Q: The target is a PTS sugar transporter from Arcanobacterium, possibly one domain of it, and the binder is a nanobody. Which surface does the binder cover? Here are the starting sequences, with residues counted straight along each chain.
Target sequence: MRITEEVAAERPHLQAEEVVAACGGITNIRRIDGSISRITLFLFDMTLVDVLRLRQMGIYSVVIQKESVQLIIGPEAETLLYKIAEKFGNPEEKF
Starting binder sequence: DVQLQASGGGSVQAGGSLRLSCVASQNISRFREMGWYRQVPGSQRERVALIMKQITFYAGSVEGRFTISRDNAKNSIYLQMNNLKPEDSAVYYCRASNSNEYWGQGTQVTVSS

A: The modelled site has three parts. One is a strand running from the target's Arg30 to Gly34, with Ser35 and Ile36 just after it and Arg38 further on. The second is a helix that offers Glu78, Leu81, Tyr82, Ala85 and Glu86. The third is the chain's tail end, from Phe88 to Phe95, which includes Glu92, Glu93 and Lys94. So oily side chains such as Ile32, Leu81 and Phe88 lie among charged ones. Every structure and every outcome here is computed; nobody has measured binding in the lab. The starting binder has no reliably predicted placement on this surface, so its own contacts can't be described. It serves as the first baseline.

Q: Position 57 is in CDR2, the binder's second variable loop. Would the F57H variant be predicted to bind the target less well than the baseline?

A: Yes, less well, by a plain margin. The swap trades an oily aromatic ring for a more polar one. Neither Phe57 nor His57 can be placed with confidence, so the contacts offer no explanation. Phe57 stays.

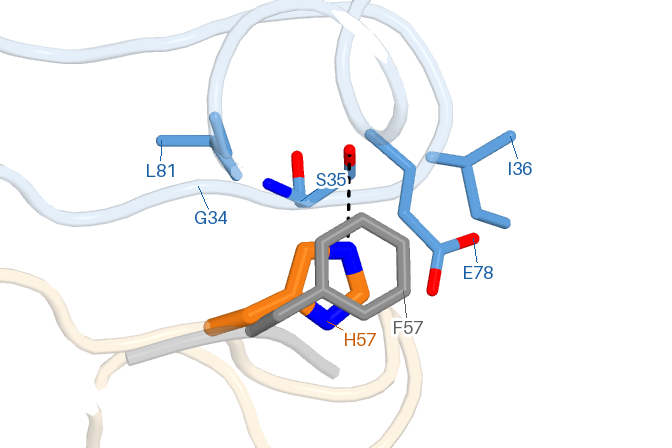
Close-up of F57H, with the old side chain in gray, the new one in orange and the target's Gly34, Ser35, Ile36, Glu78 and Leu81 in blue. The close-ups each come from a single predicted structure, whose polar contacts are dashed; the text goes by what most predictions agree on, which may be fewer bonds.

Q: What happens to predicted binding if we go with R32L/Y58D, one swap in CDR1 and one in CDR2?

A: It gets weaker, again plainly. R32L removes a positive charge and Y58D replaces an aromatic side chain with a negative one. The model settles on no placement for either residue, before or after, and the two swaps come as a pair, so the loss can't be assigned to one of them. The baseline is unchanged.

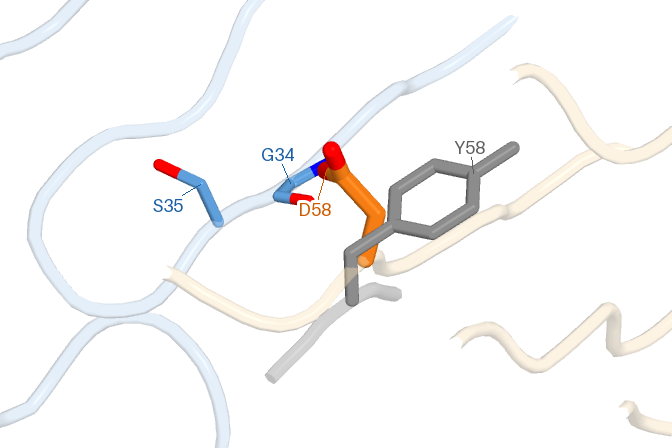
Close-up of Y58D, with the target's Gly34 and Ser35.

Q: What does Y58E alone do to the binder's predicted affinity for the target?

A: Lowers it, by a plain margin. This variant tests an acid at position 58 without any change at position 32. The result counts against glutamate there, but with no dependable pose on either side of the comparison, the structure can't say why. Tyr58 stays.

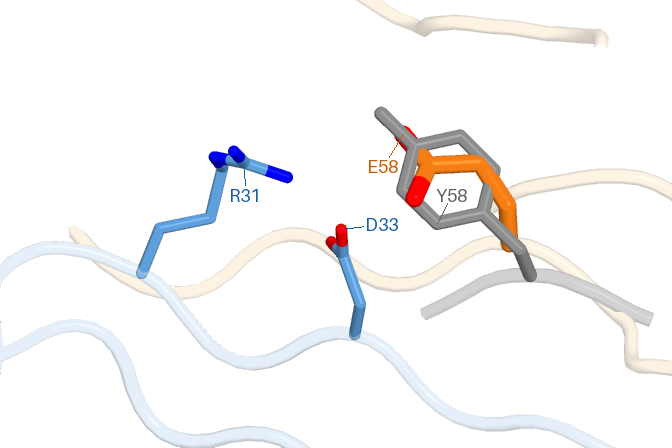
Close-up of Y58E, with the old binder laid onto the new pose and the target's Arg31 and Asp33 drawn.

Q: Back to position 57. Compare the F57S variant with the baseline: which is predicted to bind the target more tightly?

A: The baseline does, plainly. Serine is small and polar, so the swap gives up nearly all of phenylalanine's oily surface. That loss may matter, but the modelled contacts are too uncertain to confirm it. Phe57 remains in the baseline.

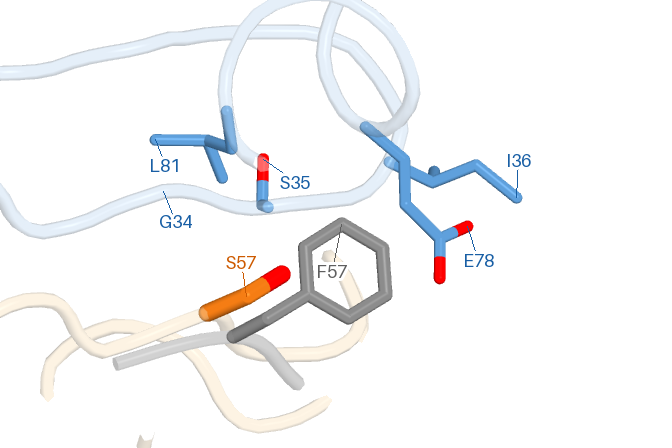
Close-up of F57S, with the target's Gly34, Ser35, Ile36, Glu78 and Leu81.

Q: Would the F57L variant be predicted to bind the target less well than the baseline?

A: No, it is predicted to bind better, by a plain margin. Leu57 also has a confident placement, which Phe57 lacks: it rests against the target's Gly34 and Ser35 at the end of the strand and against Glu78 and Leu81 on the helix. A likely reason is that leucine stays oily while being smaller than phenylalanine. F57L is carried forward into the baseline.

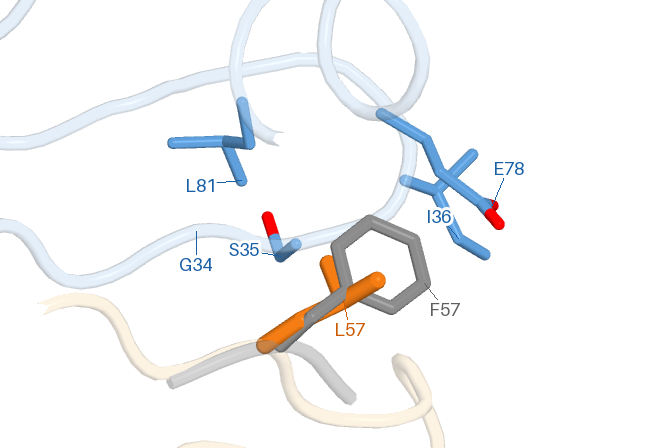
Close-up of F57L, with the target's Gly34, Ser35, Ile36, Glu78 and Leu81.

Q: Position 33 is in CDR1. What happens to predicted binding if we go with E33V?

A: It gets much weaker. In the baseline, the binder's Glu33 hydrogen-bonds to the target's Tyr82 and lies against it. Val33 has no confident placement. Valine's side chain can't form a hydrogen bond, which probably contributes to the loss. Glu33 stays.

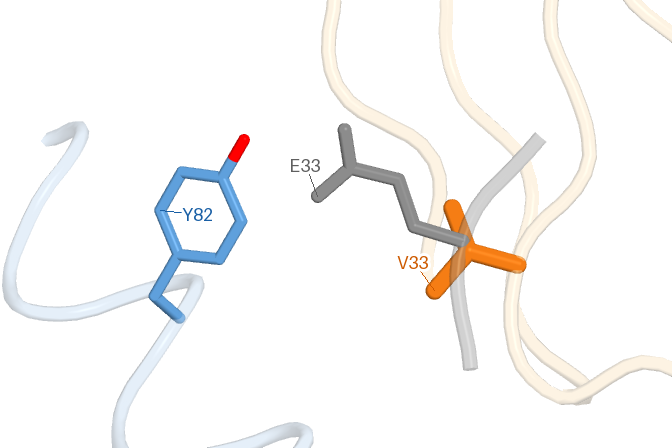
Close-up of E33V, with the target's Tyr82.

Q: What does I55D, in CDR2, do to the binder's predicted affinity for the target?

A: Lowers it by a large margin. The binder's Ile55 nestles among the target's Ile32, Leu81, Ile84 and Ala85, all of them oily. Asp55 has no reliable pose. The inference is simple: a negative charge is poorly suited to such greasy surroundings. Ile55 is kept.

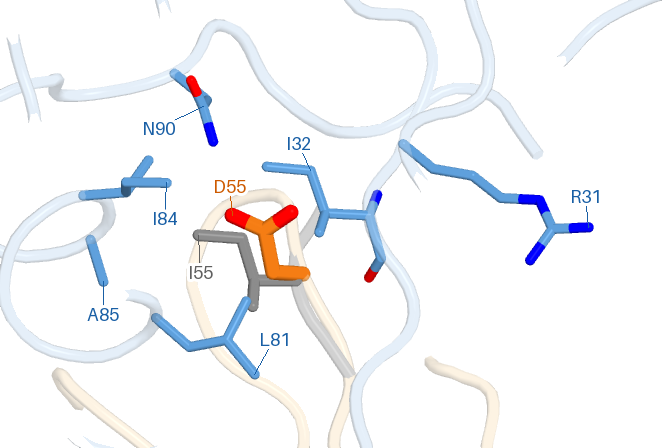
Close-up of I55D, with the variant laid onto the earlier design's pose and the target's Arg31, Ile32, Leu81, Ile84, Ala85 and Asn90 drawn.

Q: Compare the L57R variant with the baseline: which is predicted to bind the target more tightly?

A: The baseline does, and the gap is large. Leu57 touches Gly34, Ser35, Glu78 and Leu81 on the target. Arginine could in principle pair with the acidic Glu78, yet Arg57 gets no confident placement. Perhaps a long charged side chain is a poor substitute for a compact oily one here. Leu57 remains.

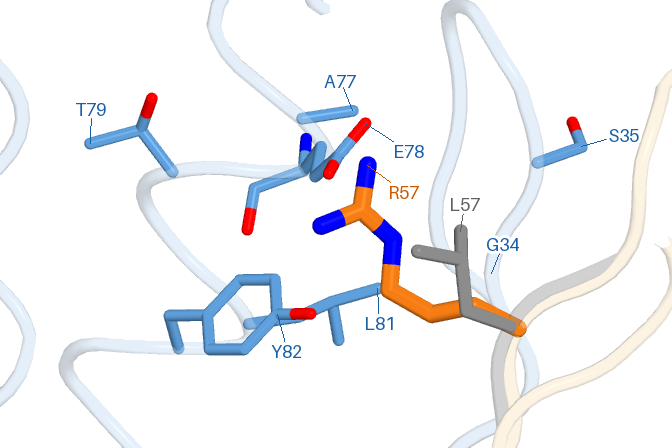
Close-up of L57R, with the variant laid onto the earlier design's pose and the target's Gly34, Ser35, Ala77, Glu78, Thr79, Leu81 and Tyr82 drawn.

Q: Would the I55K variant be predicted to bind the target less well than the baseline?

A: Yes, far less well. This swap puts a positive charge where I55D puts a negative one, in the same cluster of Ile32, Leu81, Ile84 and Ala85. Lys55 can't be placed confidently either. With both signs of charge faring badly, the likelier problem is charge itself in an oily setting. Ile55 stays.

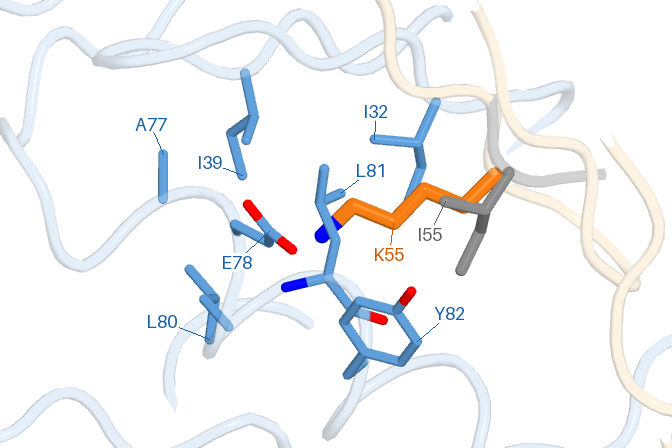
Close-up of I55K, with the variant laid onto the earlier design's pose and the target's Ile32, Ile39, Ala77, Glu78, Leu80, Leu81 and Tyr82 drawn.

Q: What happens to predicted binding if we go with I55V?

A: It improves, by a plain margin. Val55 keeps the contacts with the target's Ile32, Leu81 and Ala85, and exchanges Ile84 for Phe88. The neighbouring Lys53 and Gln54 of the binder now reach Phe88 too. Valine is as oily as the site seems to need and slightly smaller than isoleucine, which may let the loop settle against Phe88. I55V joins F57L in the baseline.

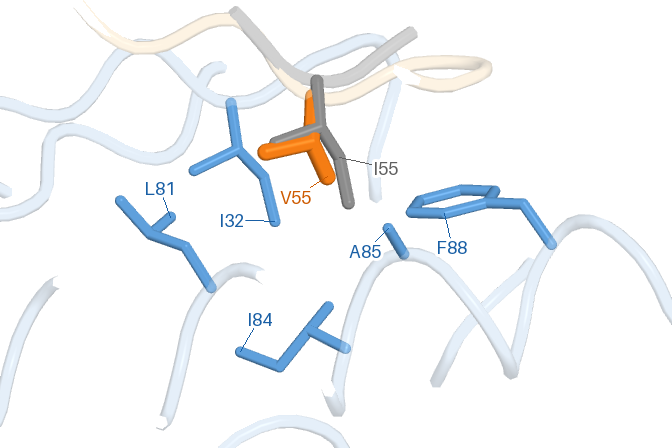
Close-up of I55V, with the target's Ile32, Leu81, Ile84, Ala85 and Phe88.

Q: What does E33Y do to the binder's predicted affinity for the target?

A: Lowers it by a large margin. In the current baseline Glu33 makes only slight contact with the target's Tyr82, whereas Tyr33 lies squarely against it. More contact accompanies a much poorer prediction, so the contacts don't explain this result. The swap does remove glutamate's negative charge, as E33V did. Glu33 stays.

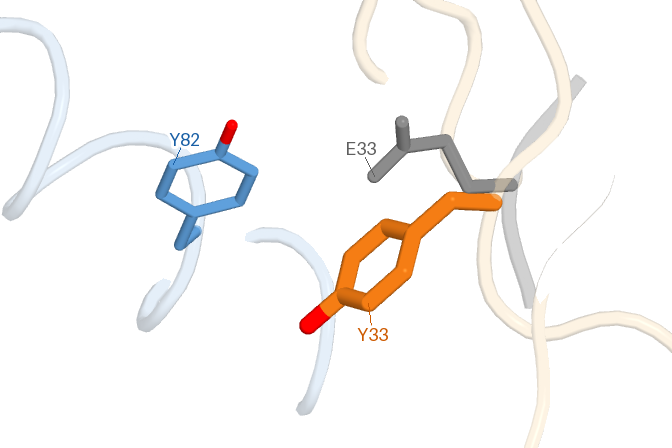
Close-up of E33Y, with the target's Tyr82.

Q: Compare the E33M/Q54Y variant with the baseline: which is predicted to bind the target more tightly?

A: The baseline does, by a wide margin. Glu33 grazes Tyr82, while Gln54, in CDR2, sits against the target's Arg31 and Phe88 and shares a backbone-to-backbone hydrogen bond with Ile32. Neither Met33 nor Tyr54 has a dependable placement. Both sites change at once, so the cost of each swap is unknown. The baseline keeps Glu33 and Gln54.

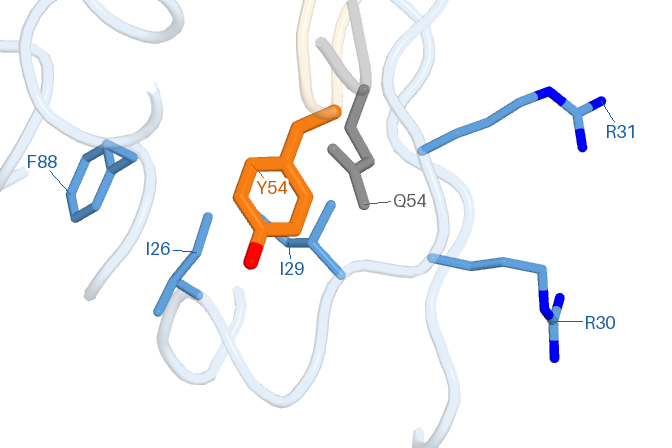
Close-up of Q54Y, with the target's Ile26, Ile29, Arg30, Arg31 and Phe88.

Q: Would the L50V variant, changed at the start of CDR2, be predicted to bind the target less well than the baseline?

A: No, about as well. Leu50 has only a marginal contact with the target's Tyr82, and Val50 has the same. One oily side chain replaces another at the fringe of the interface, so little change is reasonable. The baseline keeps Leu50.

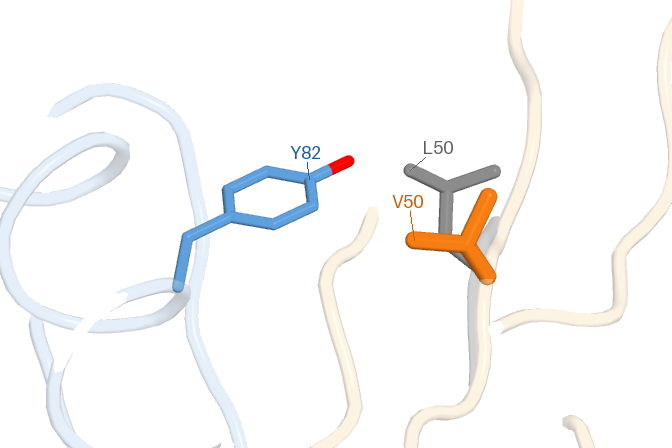
Close-up of L50V, with the target's Tyr82.

Q: What happens to predicted binding if we go with E33R/L57F?

A: It gets much weaker. Arg33 lightly touches the target's Tyr82 and Phe95, where Glu33 touched only Tyr82. Phe57 covers Ser35, Ile36, Glu78 and Leu81, more than Leu57's Ser35 and Glu78. The contacts grow while the prediction falls, so they don't account for it, and the pairing hides which swap does the harm. Glu33 and Leu57 remain.

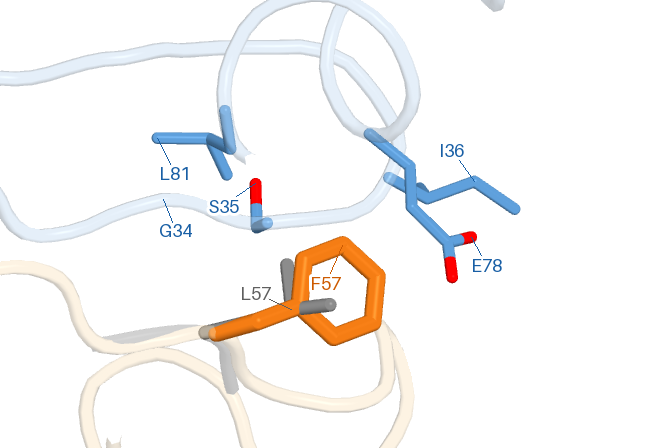
Close-up of L57F, with the target's Gly34, Ser35, Ile36, Glu78 and Leu81.

Q: What does S29I/T56K, one swap in CDR1 and one in CDR2, do to the binder's predicted affinity for the target?

A: Raises it by a large margin. Ser29 has no steady contact, while Ile29 lies against the target's Pro91. Thr56's side chain hydrogen-bonds to Asp33 and to the backbone of Ile32. Lys56 gives those up, keeps the backbone-to-backbone bonds with Ile32 and Gly34, and leans on Phe95.

The whole pose shifts as well. Ile51 meets Phe95, and the side chains of Lys53 and Gln54 hydrogen-bond to the backbones of Phe88 and Glu92, while Glu63 loses its hydrogen bond to Ser35. Added oily contact with the target's tail is a plausible reason for the gain, but the two swaps can't be credited separately. Both enter the baseline.

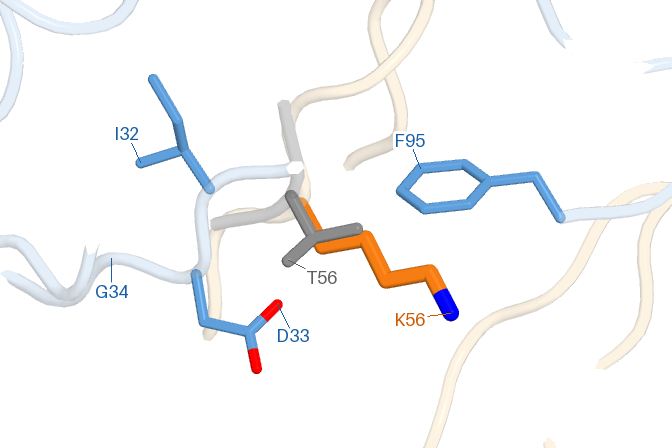
Close-up of T56K, with the target's Ile32, Asp33, Gly34 and Phe95.

Q: Compare the E33D/Y58W variant with the baseline: which is predicted to bind the target more tightly?

A: The baseline does, by a large margin. In the shifted pose Glu33 hydrogen-bonds to the target's Tyr82, and Tyr58 pairs with Gly34 backbone to backbone. Asp33 and Trp58 both lack a confident pose. Aspartate keeps the charge but is shorter, so it may not reach Tyr82 as well; still, the loss could come from either swap. Glu33 and Tyr58 stay.

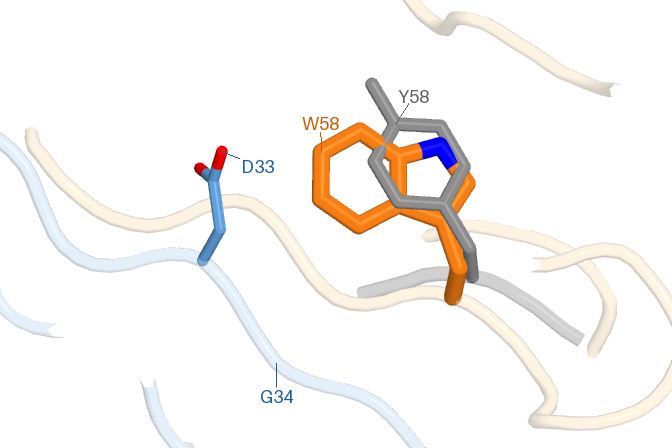
Close-up of Y58W, with the target's Asp33 and Gly34.

Q: Would the I29P/V55E variant be predicted to bind the target less well than the baseline?

A: Yes, far less well. Ile29 sits on the target's Pro91, and Val55 is surrounded by Ile32, Leu81, Ala85 and Phe88. Neither replacement can be placed reliably. A negative charge at position 55 probably hurts, as it seemed to with I55D, but the share due to Pro29 can't be separated. Ile29 and Val55 are kept.

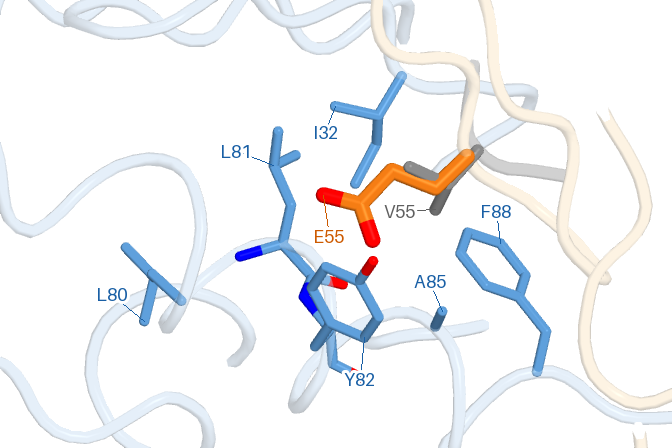
Close-up of V55E, with the variant laid onto the earlier design's pose and the target's Ile32, Leu80, Leu81, Tyr82, Ala85 and Phe88 drawn.

Q: What happens to predicted binding if we go with L57I?

A: Nothing really; it is roughly unchanged. Leu57 touches the target's Gly34, Ser35 and Glu78, while Ile57 turns to Leu81 and Tyr82. The two side chains are equally oily and the same size, which may be why one set of contacts can stand in for the other. The baseline keeps Leu57.

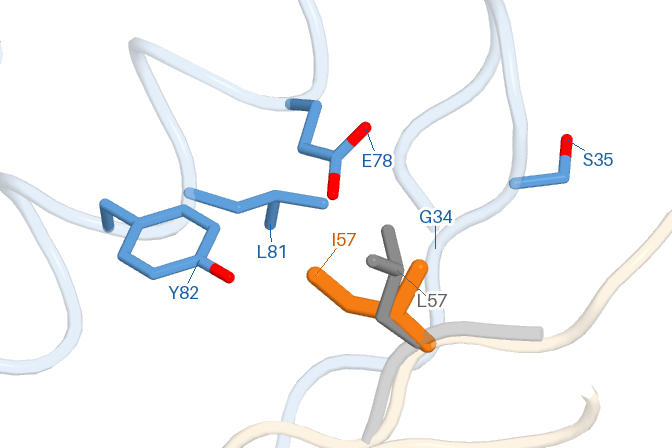
Close-up of L57I, with the target's Gly34, Ser35, Glu78, Leu81 and Tyr82.

Q: Which design comes out best overall, and what holds it in place?

A: The best is the baseline carrying S29I, I55V, T56K and F57L, predicted to bind far better than the starting binder and now with a confident pose. Besides the contacts already described, framework residues help at the edges. The binder's Arg47 and Glu63 form salt bridges with the target's Glu78 and Arg38. Arg70 and Asn72 hydrogen-bond along the tail from Glu92 to Phe95, and Asp71 lies against Lys94.
Best binder sequence: DVQLQASGGGSVQAGGSLRLSCVASQNIIRFREMGWYRQVPGSQRERVALIMKQVKLYAGSVEGRFTISRDNAKNSIYLQMNNLKPEDSAVYYCRASNSNEYWGQGTQVTVSS

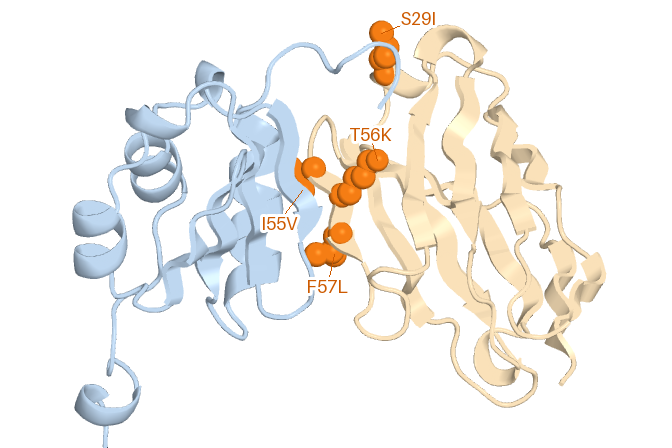
The whole final complex, with the target in pale blue, the binder in pale orange and the side chains that differ from the start as orange spheres.

Q: So what does this target want from a binder?

A: The predictions favor a CDR2 loop that lies along the strand and presents oily side chains to the helix. Position 55 needs a compact, uncharged one: valine does better than isoleucine, aspartate and lysine do far worse, and glutamate fails in a paired variant. Position 57 suits leucine or isoleucine about equally. Histidine and serine lose ground to phenylalanine, arginine is much worse than leucine, and phenylalanine itself trails leucine.

At position 33, the predictions favor keeping glutamate, which can hydrogen-bond to the target's Tyr82. Valine and tyrosine each cost a great deal alone; methionine, arginine and aspartate also appear in much weaker variants, though always beside a second swap. Extra contact with Tyr82 is no guarantee of a better prediction.

Isoleucine at 29 and lysine at 56 are favored as a pair, reaching Pro91 and Phe95, with their separate contributions unknown. Tyrosine at 58 is worth keeping: glutamate alone is worse, and aspartate and tryptophan both sit in losing pairs. Gln54 makes many contacts with the strand and tail, but its only replacement, tyrosine, was paired with a change at 33, so its importance is likely rather than shown. Position 50 tolerates leucine or valine.

The framework contacts look useful, but no swap tests them. Above all, the predictions advise against putting charge into the oily pocket around Ile32, Leu81 and Ala85, and against judging a swap by how much surface it touches.